An aspartate in a loop of the target, an acyl carrier protein from Actinomycetes, stood out at this site: the starting antibody Fv met it with a backbone hydrogen bond, a salt bridge and side-chain packing. Nearby lay a helical surface mixing hydrophobic and acidic residues.

Target: MTVRDELAALVSAASDGEVSRAEVLAADSLPDIGVTSLTILRLVDAVEDRYGLALDLDADATFLHTLDGLVEHVTARADQR

Starting Fv: VH: QVQLVQSGAEVKKPGSSVKVSCKASGGSFDIITISWVRQAPGQGLEWMGWIILNFGITNYAQKFQGRVIITADESSNTAYMELNSLKSEDTAVYYCAKGRPFFKSLSGPTIIYLPSIWGQGTMVTVSS VL: DIVLTQTPLSLPVSLGDQASISCRSSQSLLHSNGKTYLHWYLQKPGQSPKLLIYKVSIRFSGVPDRFSGSGSGTDFTLKISRVEAEDLGVYFCSQTDESNVITFGAGTKLELK

The two are predicted to dock like this:
């Protein structure tokens, strides 16, 4: 399973299934498919636990609004470890 | 970048009250928890309580229950801490700090907070 | 409330030394979700505390990799691989329990010999 597939599943789970994994994989923007700010906060916890990475919510967090942004951020941070 | 700015230093007499403000600015998310922590001169950190700004839900440390009132104005992103019946041992620097939320599960409602970004502190001196 | 006991209370060092600070809790910090919410802060003289490490081992943004955290259950450790002058100050451990009550250790002062 790719990092992209894993993150899409985490987004879906953080939404309590309100947004499917398939919808996440197809979307350009997570808010546009109904991913709420609360879902994004839950997703942050899951991503940090899954990948052992710190996500800085006190800086620019716009990368959280797209699956591509999440993938890029996670893979770049994994290389810094 | 998130910033927390607190009101200025205060000198109070025993038996009076103090109300310290903490204004939050910056950041990407609307859900903000503010904790209040104090530090007496030369001593460690003592948590007083927190508030979830947009819901007004509070949790107080047992030591301060009945003496502390934490309130918020969501429209201005400002939290307030009022400490009543002041005594000389309440002389301390009072800090506010932004809470970092955590969840027990991906879909669960439980939120666990920690102080992440701290204000500059407000010295409150209680003397006769 | 959960009590956190730090040792040592004072840790004299030379620049470049390794430093190790212990935090022990009065009861297990393992939450029902399998996670541990044990955190470390540094307070430099005249400054507000700054978050260093949260959830045992996650370095906060901007924290150098010479800082590391470890531990489980009741025993936790903060390590600094090579102490620099900017690392001097008081280190606090902190925990958030399942009722969202926060407690702090008494602090460990990292100071020059």
């Amino acid at each position: 399973m790719t990092v992209r597939d894993e993150l899409a599943a985490l987004v879906s789970a953080a939404s309590d299934g309100e947004v499917s994994r398939a919808e996440v994989l197809a979307a350009d923007s997570l808010p546009d498919i109904g991913v709420t700010s609360l879902t994004i906060l839950r997703l942050v916890d899951a991503v940090e636990d899954r990948y052992g990475l710190a996500l800085d919510l006190d800086a620019d967090a716009t990368f959280l609004h797209t699956l591509d942004g999440l993938v890029e951020h996670v893979t770049a941070r994994a290389d810094q470890r | 970048q998130v910033q927390l700015v607190q009101s200025g230093a205060e000198v109070k007499k025993p038996g009076s009250s103090v109300k310290v403000s903490c204004k939050a600015s910056g950041g990407s998310f609307d859900i903000i928890t503010i904790s209040w922590v104090r530090q007496a001169p030369g001593q460690g950190l003592e948590w007083m309580g927190w508030i979830i700004l947009n819901f007004g839900i509070t949790n107080y440390a047992q030591k301060f229950q009945g003496r502390v009132i934490i309130t918020a104005d969501e429209s201005s992103n400002t939290a307030y801490m009022e400490l009543n019946s002041l005594k000389s041992e309440d002389t301390a620097v009072y800090y506010c700090a932004k809470g970092r939320p955590f969840f027990k599960s991906l879909s669960g409602p439980t939120i666990i907070y920690l102080p992440s970004i701290w204000g500059q502190g407000t010295m409150v001196t209680v003397s006769s | 409330d959960i009590v956190l006991t730090q040792t040592p209370l004072s840790l004299p060092v030379s620049l470049g030394d390794q430093a190790s600070i212990s935090c022990r809790s009065s009861q297990s910090l393992l939450h029902s979700n399998g996670k541990t919410y044990l955190h470390w802060y540094l307070q430099k003289p005249g400054q507000s505390p700054k978050l260093l490490i949260y959830k045992v081992s996650i370095r906060f943004s901007g924290v150098p990799d010479r800082f590391s955290g470890s531990g489980s259950g009741t025993d936790f450790t903060l390590k600094i691989s090579r102490v620099e002058a900017e690392d001097l100050g008081v280190y606090f451990c902190s925990q958030t329990d399942e009722s969202n009550v926060i407690t702090f250790g008494a602090g460990t002062k990292l100071e020059l010999k």

That aspartate was target D58; numbering is sequential along each chain, not by an antibody scheme. All structures and binding effects here were computed, not measured. Each variant was compared with the reference, the best design up to that point.

## Heavy-chain R100 to N

The binder bearing R to N at heavy-chain position 100 was predicted to engage the target far less tightly than the reference. This CDR-H3 arginine had formed a salt bridge with target E48 and lain against L57. Asparagine lacks both its charge and reach, a likely cause, though the variant could not be placed reliably.

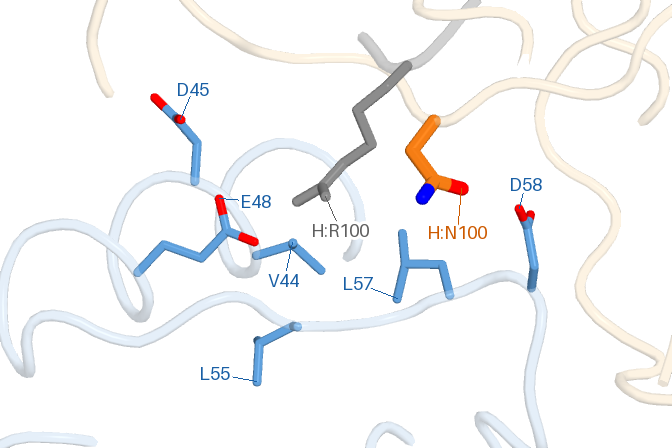
Heavy-chain R to N at position 100, with the old side chain gray, the new one orange and target residues, including E48 and L57, blue. Each close-up shows one of several predicted models, with close polar atoms joined by dashes; only those that persist from model to model count as bonds in the text.

## Heavy-chain F102 to N

Applied to the reference, F to N at heavy-chain position 102 disfavored predicted binding. The CDR-H3 ring had rested on target D45. No dependable pose emerged with asparagine, so lost packing was only an inference.

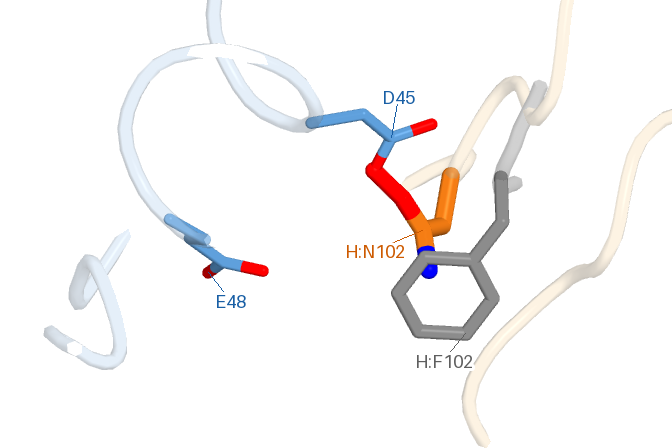
Heavy-chain F to N at position 102, beside target D45 and E48.

## Light-chain S61 to A

The variant with S to A at light-chain position 61 looked, as modelled, neither better nor worse than the reference. Alanine kept this CDR-L2 position against target D56 but gave up the hydrogen bond, which apparently contributed little.

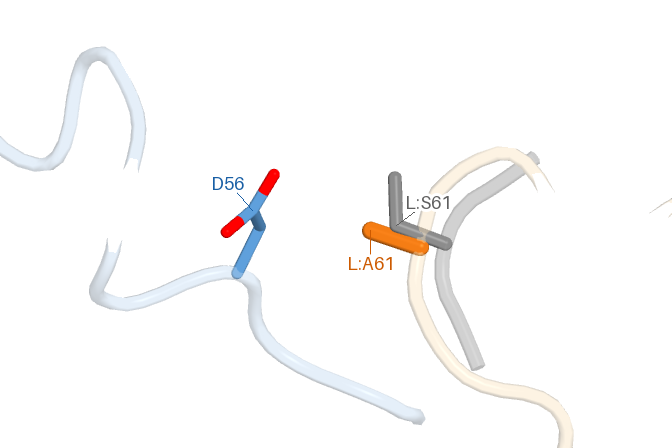
Light-chain S to A at position 61, beside target D56.

## Light-chain F60 to H

With F to H at light-chain position 60, the binder was expected to hold the target more tightly, and it became the reference. In CDR-L2, phenylalanine had only grazed target D58, whereas histidine settled against D56. Heavy-chain S116 gained a hydrogen bond to target D58, while light-chain S61 lost its bond to target D56. A smaller, polar ring plausibly suited this acidic loop better.

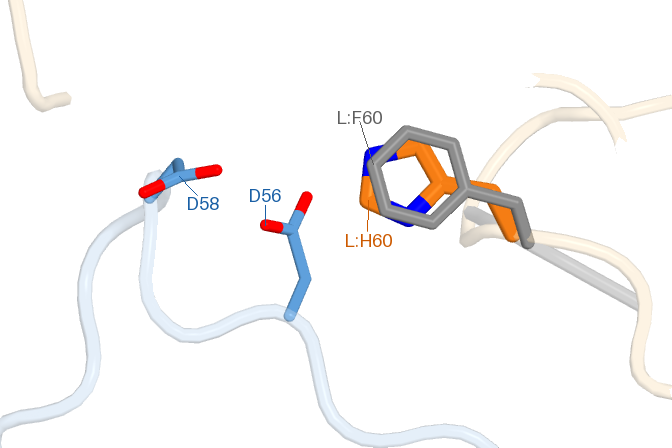
Light-chain F to H at position 60, with target D56 and D58.

## Heavy-chain G108 to D

Substituting G to D at heavy-chain position 108 was neutral for computed binding. The CDR-H3 backbone lost its hydrogen bond to target R42, and aspartate found no lasting partner. Target D45 exchanged a salt bridge with light-chain K55 for one with heavy-chain R100, so the changes may have balanced out. Glycine stayed.

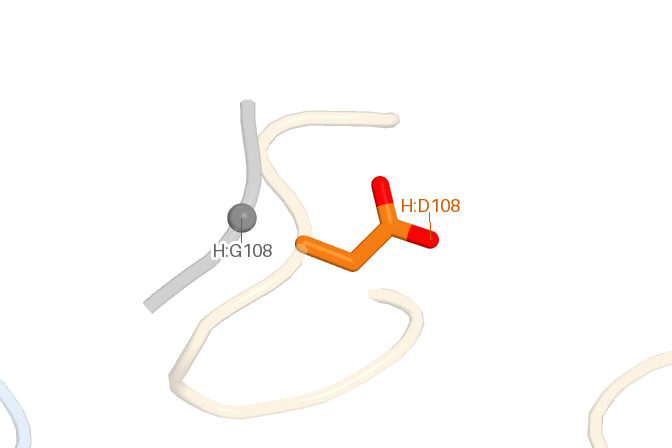
Heavy-chain G to D at position 108, with no target residue near enough to draw.

## Light-chain S61 to R

The variant with S to R at light-chain position 61 looked like a worse binder in the prediction. Arginine still touched target D56 but brought its positive charge near target R77. Repulsion probably outweighed any attraction to the acidic loop.

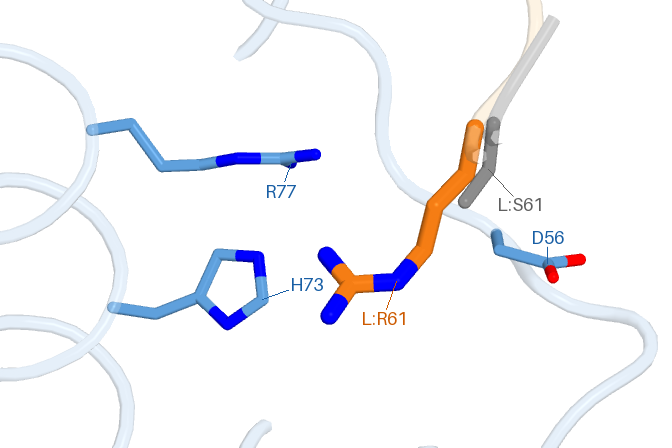
Light-chain S to R at position 61, with target D56, H73 and R77.

## Heavy-chain R100 to I

The binder carrying R to I at heavy-chain position 100 was predicted to bind far less tightly, and its placement was uncertain. Isoleucine could in principle pack against target L57, but could not replace the salt bridge to E48. Together with the asparagine result, this suggested a need for a long, positive side chain.

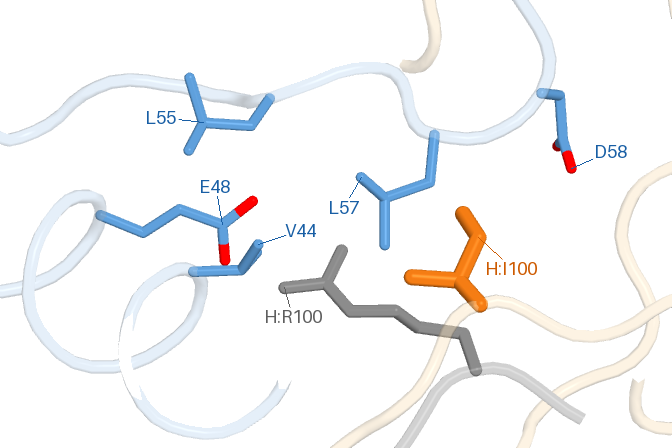
Heavy-chain R to I at position 100, near target V44, E48 and L57.

## Heavy-chain L114 to P

Introducing L to P at heavy-chain position 114 disfavored modelled binding. Neither residue held a steady target contact, so proline may have acted by reshaping CDR-H3. Heavy-chain F29 lost its packing with target A61 and L64, as did heavy-chain R100 with target L57. New contacts with target S37 and D45 apparently did not compensate.

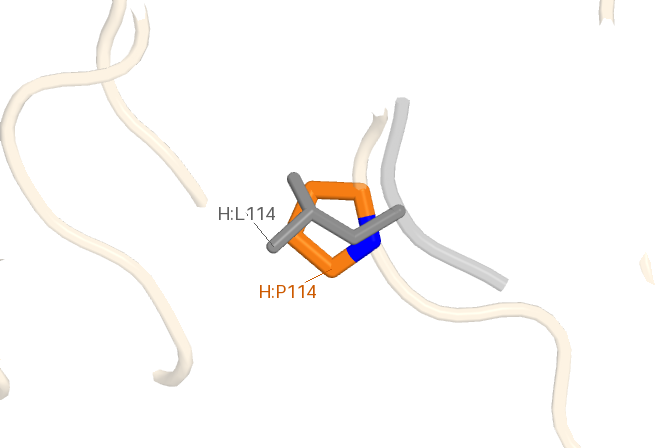
Heavy-chain L to P at position 114, with no target residue within drawing range.

## Heavy-chain K98 to I

The variant with K to I at heavy-chain position 98 looked like a far worse binder computationally and yielded no trustworthy pose. This CDR-H3 lysine had formed the salt bridge with target D58. Replacing it with hydrocarbon presumably left that carboxylate poorly compensated.

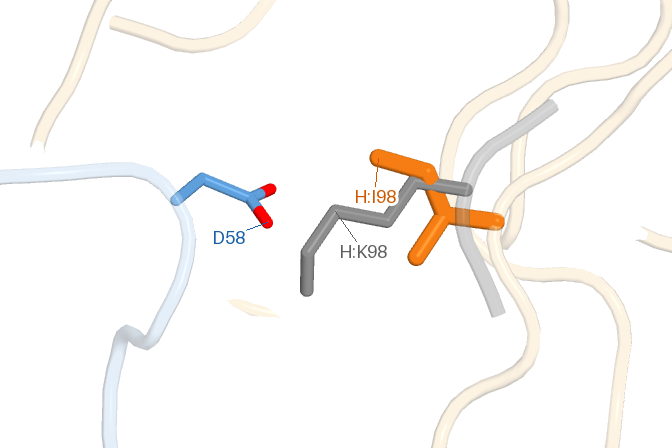
Heavy-chain K to I at position 98, beside target D58.

## Heavy-chain S116 to D

With S to D at heavy-chain position 116, the binder was expected to engage far less tightly. The CDR-H3 serine had hydrogen-bonded to target D58. Aspartate would set one negative charge against another, although no reliable pose was available to confirm this.

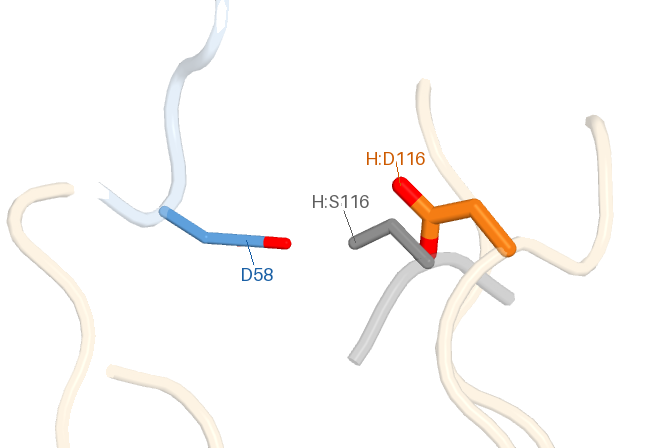
Heavy-chain S to D at position 116, beside target D58.

## Light-chain Y54 to R

Applied to the reference, Y to R at light-chain position 54 weakened predicted binding. This framework tyrosine had both hydrogen-bonded to and leaned on target E48. Arginine made a salt bridge there and a hydrogen bond to the target L55 backbone. Those attractive contacts did not explain the decline; perhaps the ring's packing mattered more.

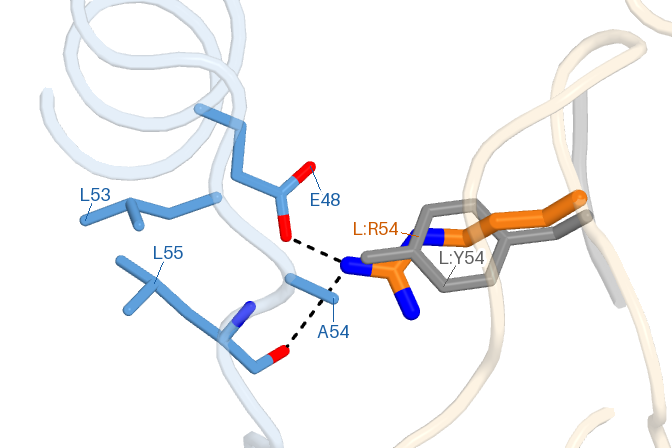
Light-chain Y to R at position 54, with target E48, A54 and L55.

## Light-chain Y54 to V

The variant with Y to V at light-chain position 54 looked like a poorer binder in the model. Valine lost the contacts with target E48 and only brushed A54, although light-chain I58 picked up target L53. Both replacements pointed to the value of tyrosine's combined ring and hydroxyl.

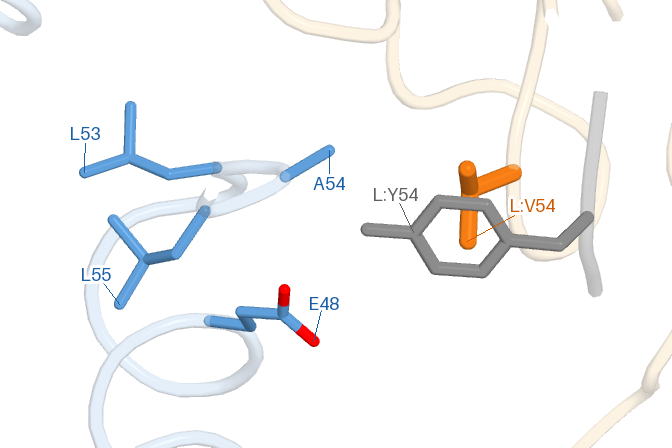
Light-chain Y to V at position 54, with target E48, L53 and A54.

## Heavy-chain S28 to F

The binder bearing S to F at heavy-chain position 28 was predicted to engage more tightly and became the reference. The CDR-H1 serine had scarcely reached target T62 and H65; phenylalanine packed against both and against A61, probably filling underused space. Neighboring heavy-chain F29 traded target A61 for L57.

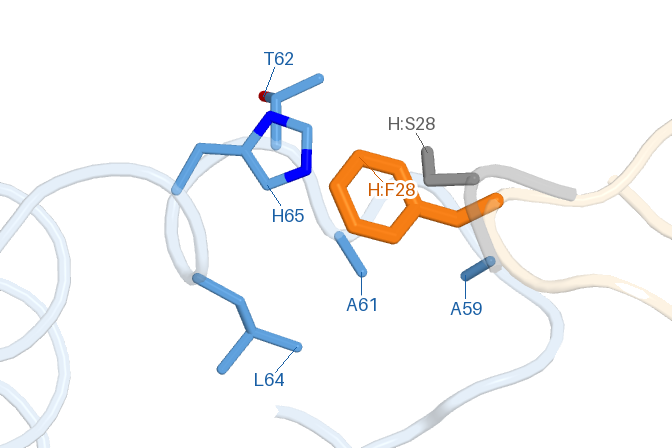
Heavy-chain S to F at position 28, with target A61, T62 and H65.

## Heavy-chain F28 to Y

Substituting F to Y at heavy-chain position 28 left computed binding about the same. Tyrosine retained packing with target T62 but not A61 or H65, suggesting that a ring against T62 was sufficient. Phenylalanine was kept.

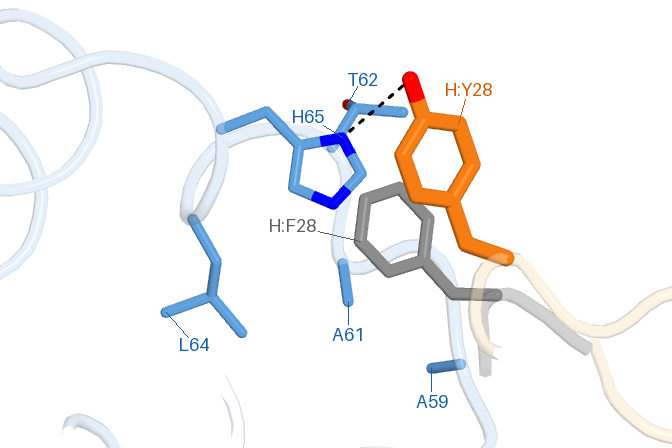
Heavy-chain F to Y at position 28, with target A61, T62 and H65.

## Heavy-chain F102 to Y

The variant with F to Y at heavy-chain position 102 looked like a worse binder in the prediction. Either ring rested on target D45. Elsewhere, heavy-chain F28 traded target H65 for D60, and heavy-chain I31 gained target L41. These contacts offered no clear reason for the hydroxyl's cost.

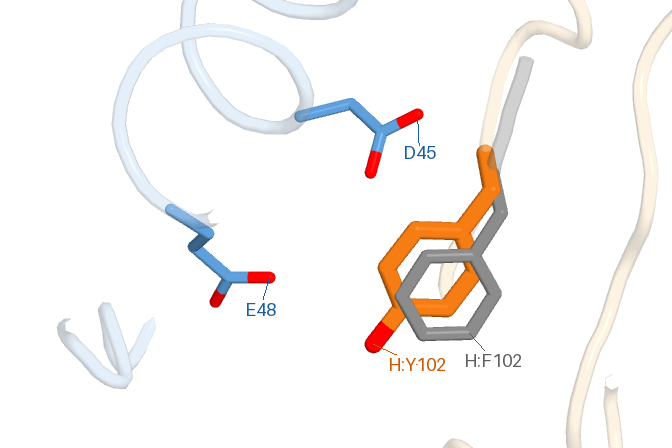
Heavy-chain F to Y at position 102, beside target D45 and E48.

## Heavy-chain F103 to Q

With F to Q at heavy-chain position 103, the binder was expected to hold less tightly. Glutamine preserved this CDR-H3 position's backbone hydrogen bond to target D45 and its packing with L41 and R42, but lost L38. Amid other rearrangements, heavy-chain L106 left target A13 and A14, and heavy-chain G108 lost its bond to target R42. A polar amide probably covered the leucines less well than a ring.

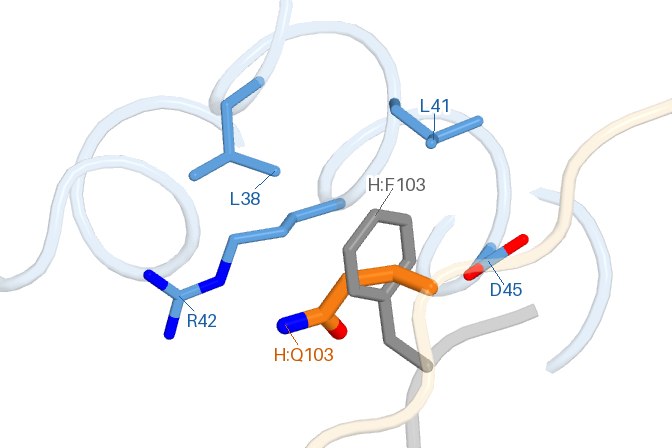
Heavy-chain F to Q at position 103, with target L38, L41, R42 and D45.

## Heavy-chain G108 to P

Applied to the reference, G to P at heavy-chain position 108 favored predicted binding and was kept. Like aspartate, proline gave up the backbone bond to target R42 and made no persistent contact. Heavy-chain P101 gained target L57, heavy-chain L106 moved from target A13 and A14 to L38, and light-chain K35 formed a salt bridge with target D45, which heavy-chain F102 no longer packed against. Since aspartate had been neutral, the benefit may have come from proline constraining the loop.

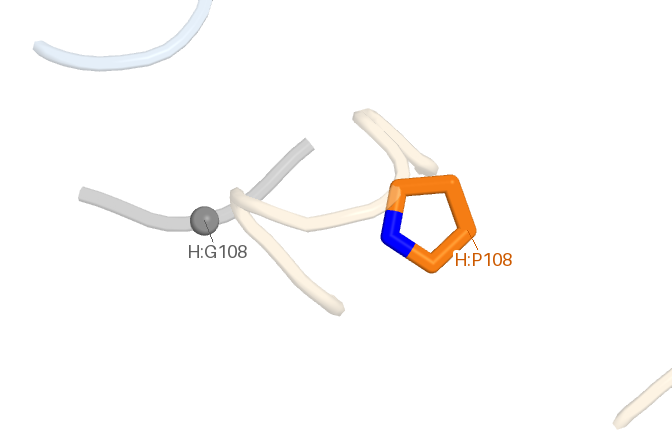
Heavy-chain G to P at position 108, with the old binder laid onto the new pose and no target residue near enough to draw.

## What the predictions favored

The best design combined F to H at light-chain position 60 with S to F at heavy-chain position 28 and G to P at heavy-chain position 108. It was predicted to bind far better than the starting Fv, with a confidently modelled interface.

Final Fv: VH: QVQLVQSGAEVKKPGSSVKVSCKASGGFFDIITISWVRQAPGQGLEWMGWIILNFGITNYAQKFQGRVIITADESSNTAYMELNSLKSEDTAVYYCAKGRPFFKSLSPPTIIYLPSIWGQGTMVTVSS VL: DIVLTQTPLSLPVSLGDQASISCRSSQSLLHSNGKTYLHWYLQKPGQSPKLLIYKVSIRHSGVPDRFSGSGSGTDFTLKISRVEAEDLGVYFCSQTDESNVITFGAGTKLELK

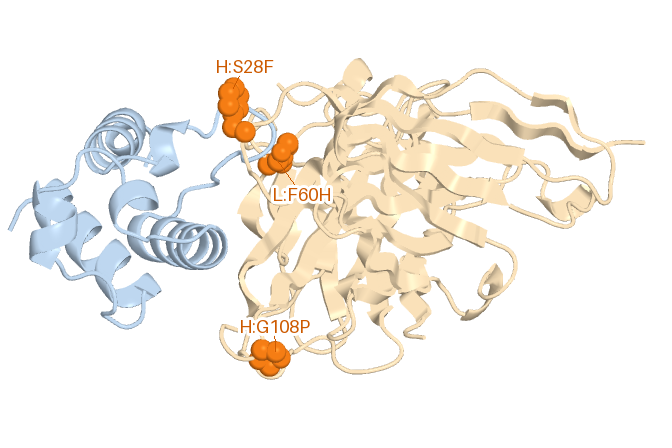
The whole final complex, with the target pale blue, the binder pale orange and side chains that differ from the start as orange spheres.

The predictions favored positive charges and hydrogen-bond donors facing the target's acids: heavy-chain K98 and S116 at target D58, and heavy-chain R100 and light-chain Y54 at target E48. They also favored aromatic packing, with heavy-chain F103 over target L38 and L41, phenylalanine or tyrosine at heavy-chain position 28 against target T62, and phenylalanine at heavy-chain position 102, whose role was less clear. Histidine suited light-chain position 60 beside target D56, and proline suited heavy-chain position 108.

They argued most strongly against removing heavy-chain K98 or R100, or placing an acid opposite target D58. They also disfavored arginine near target R77, proline at heavy-chain position 114, and replacing the interface rings with nonaromatic side chains, even when that offered a new salt bridge.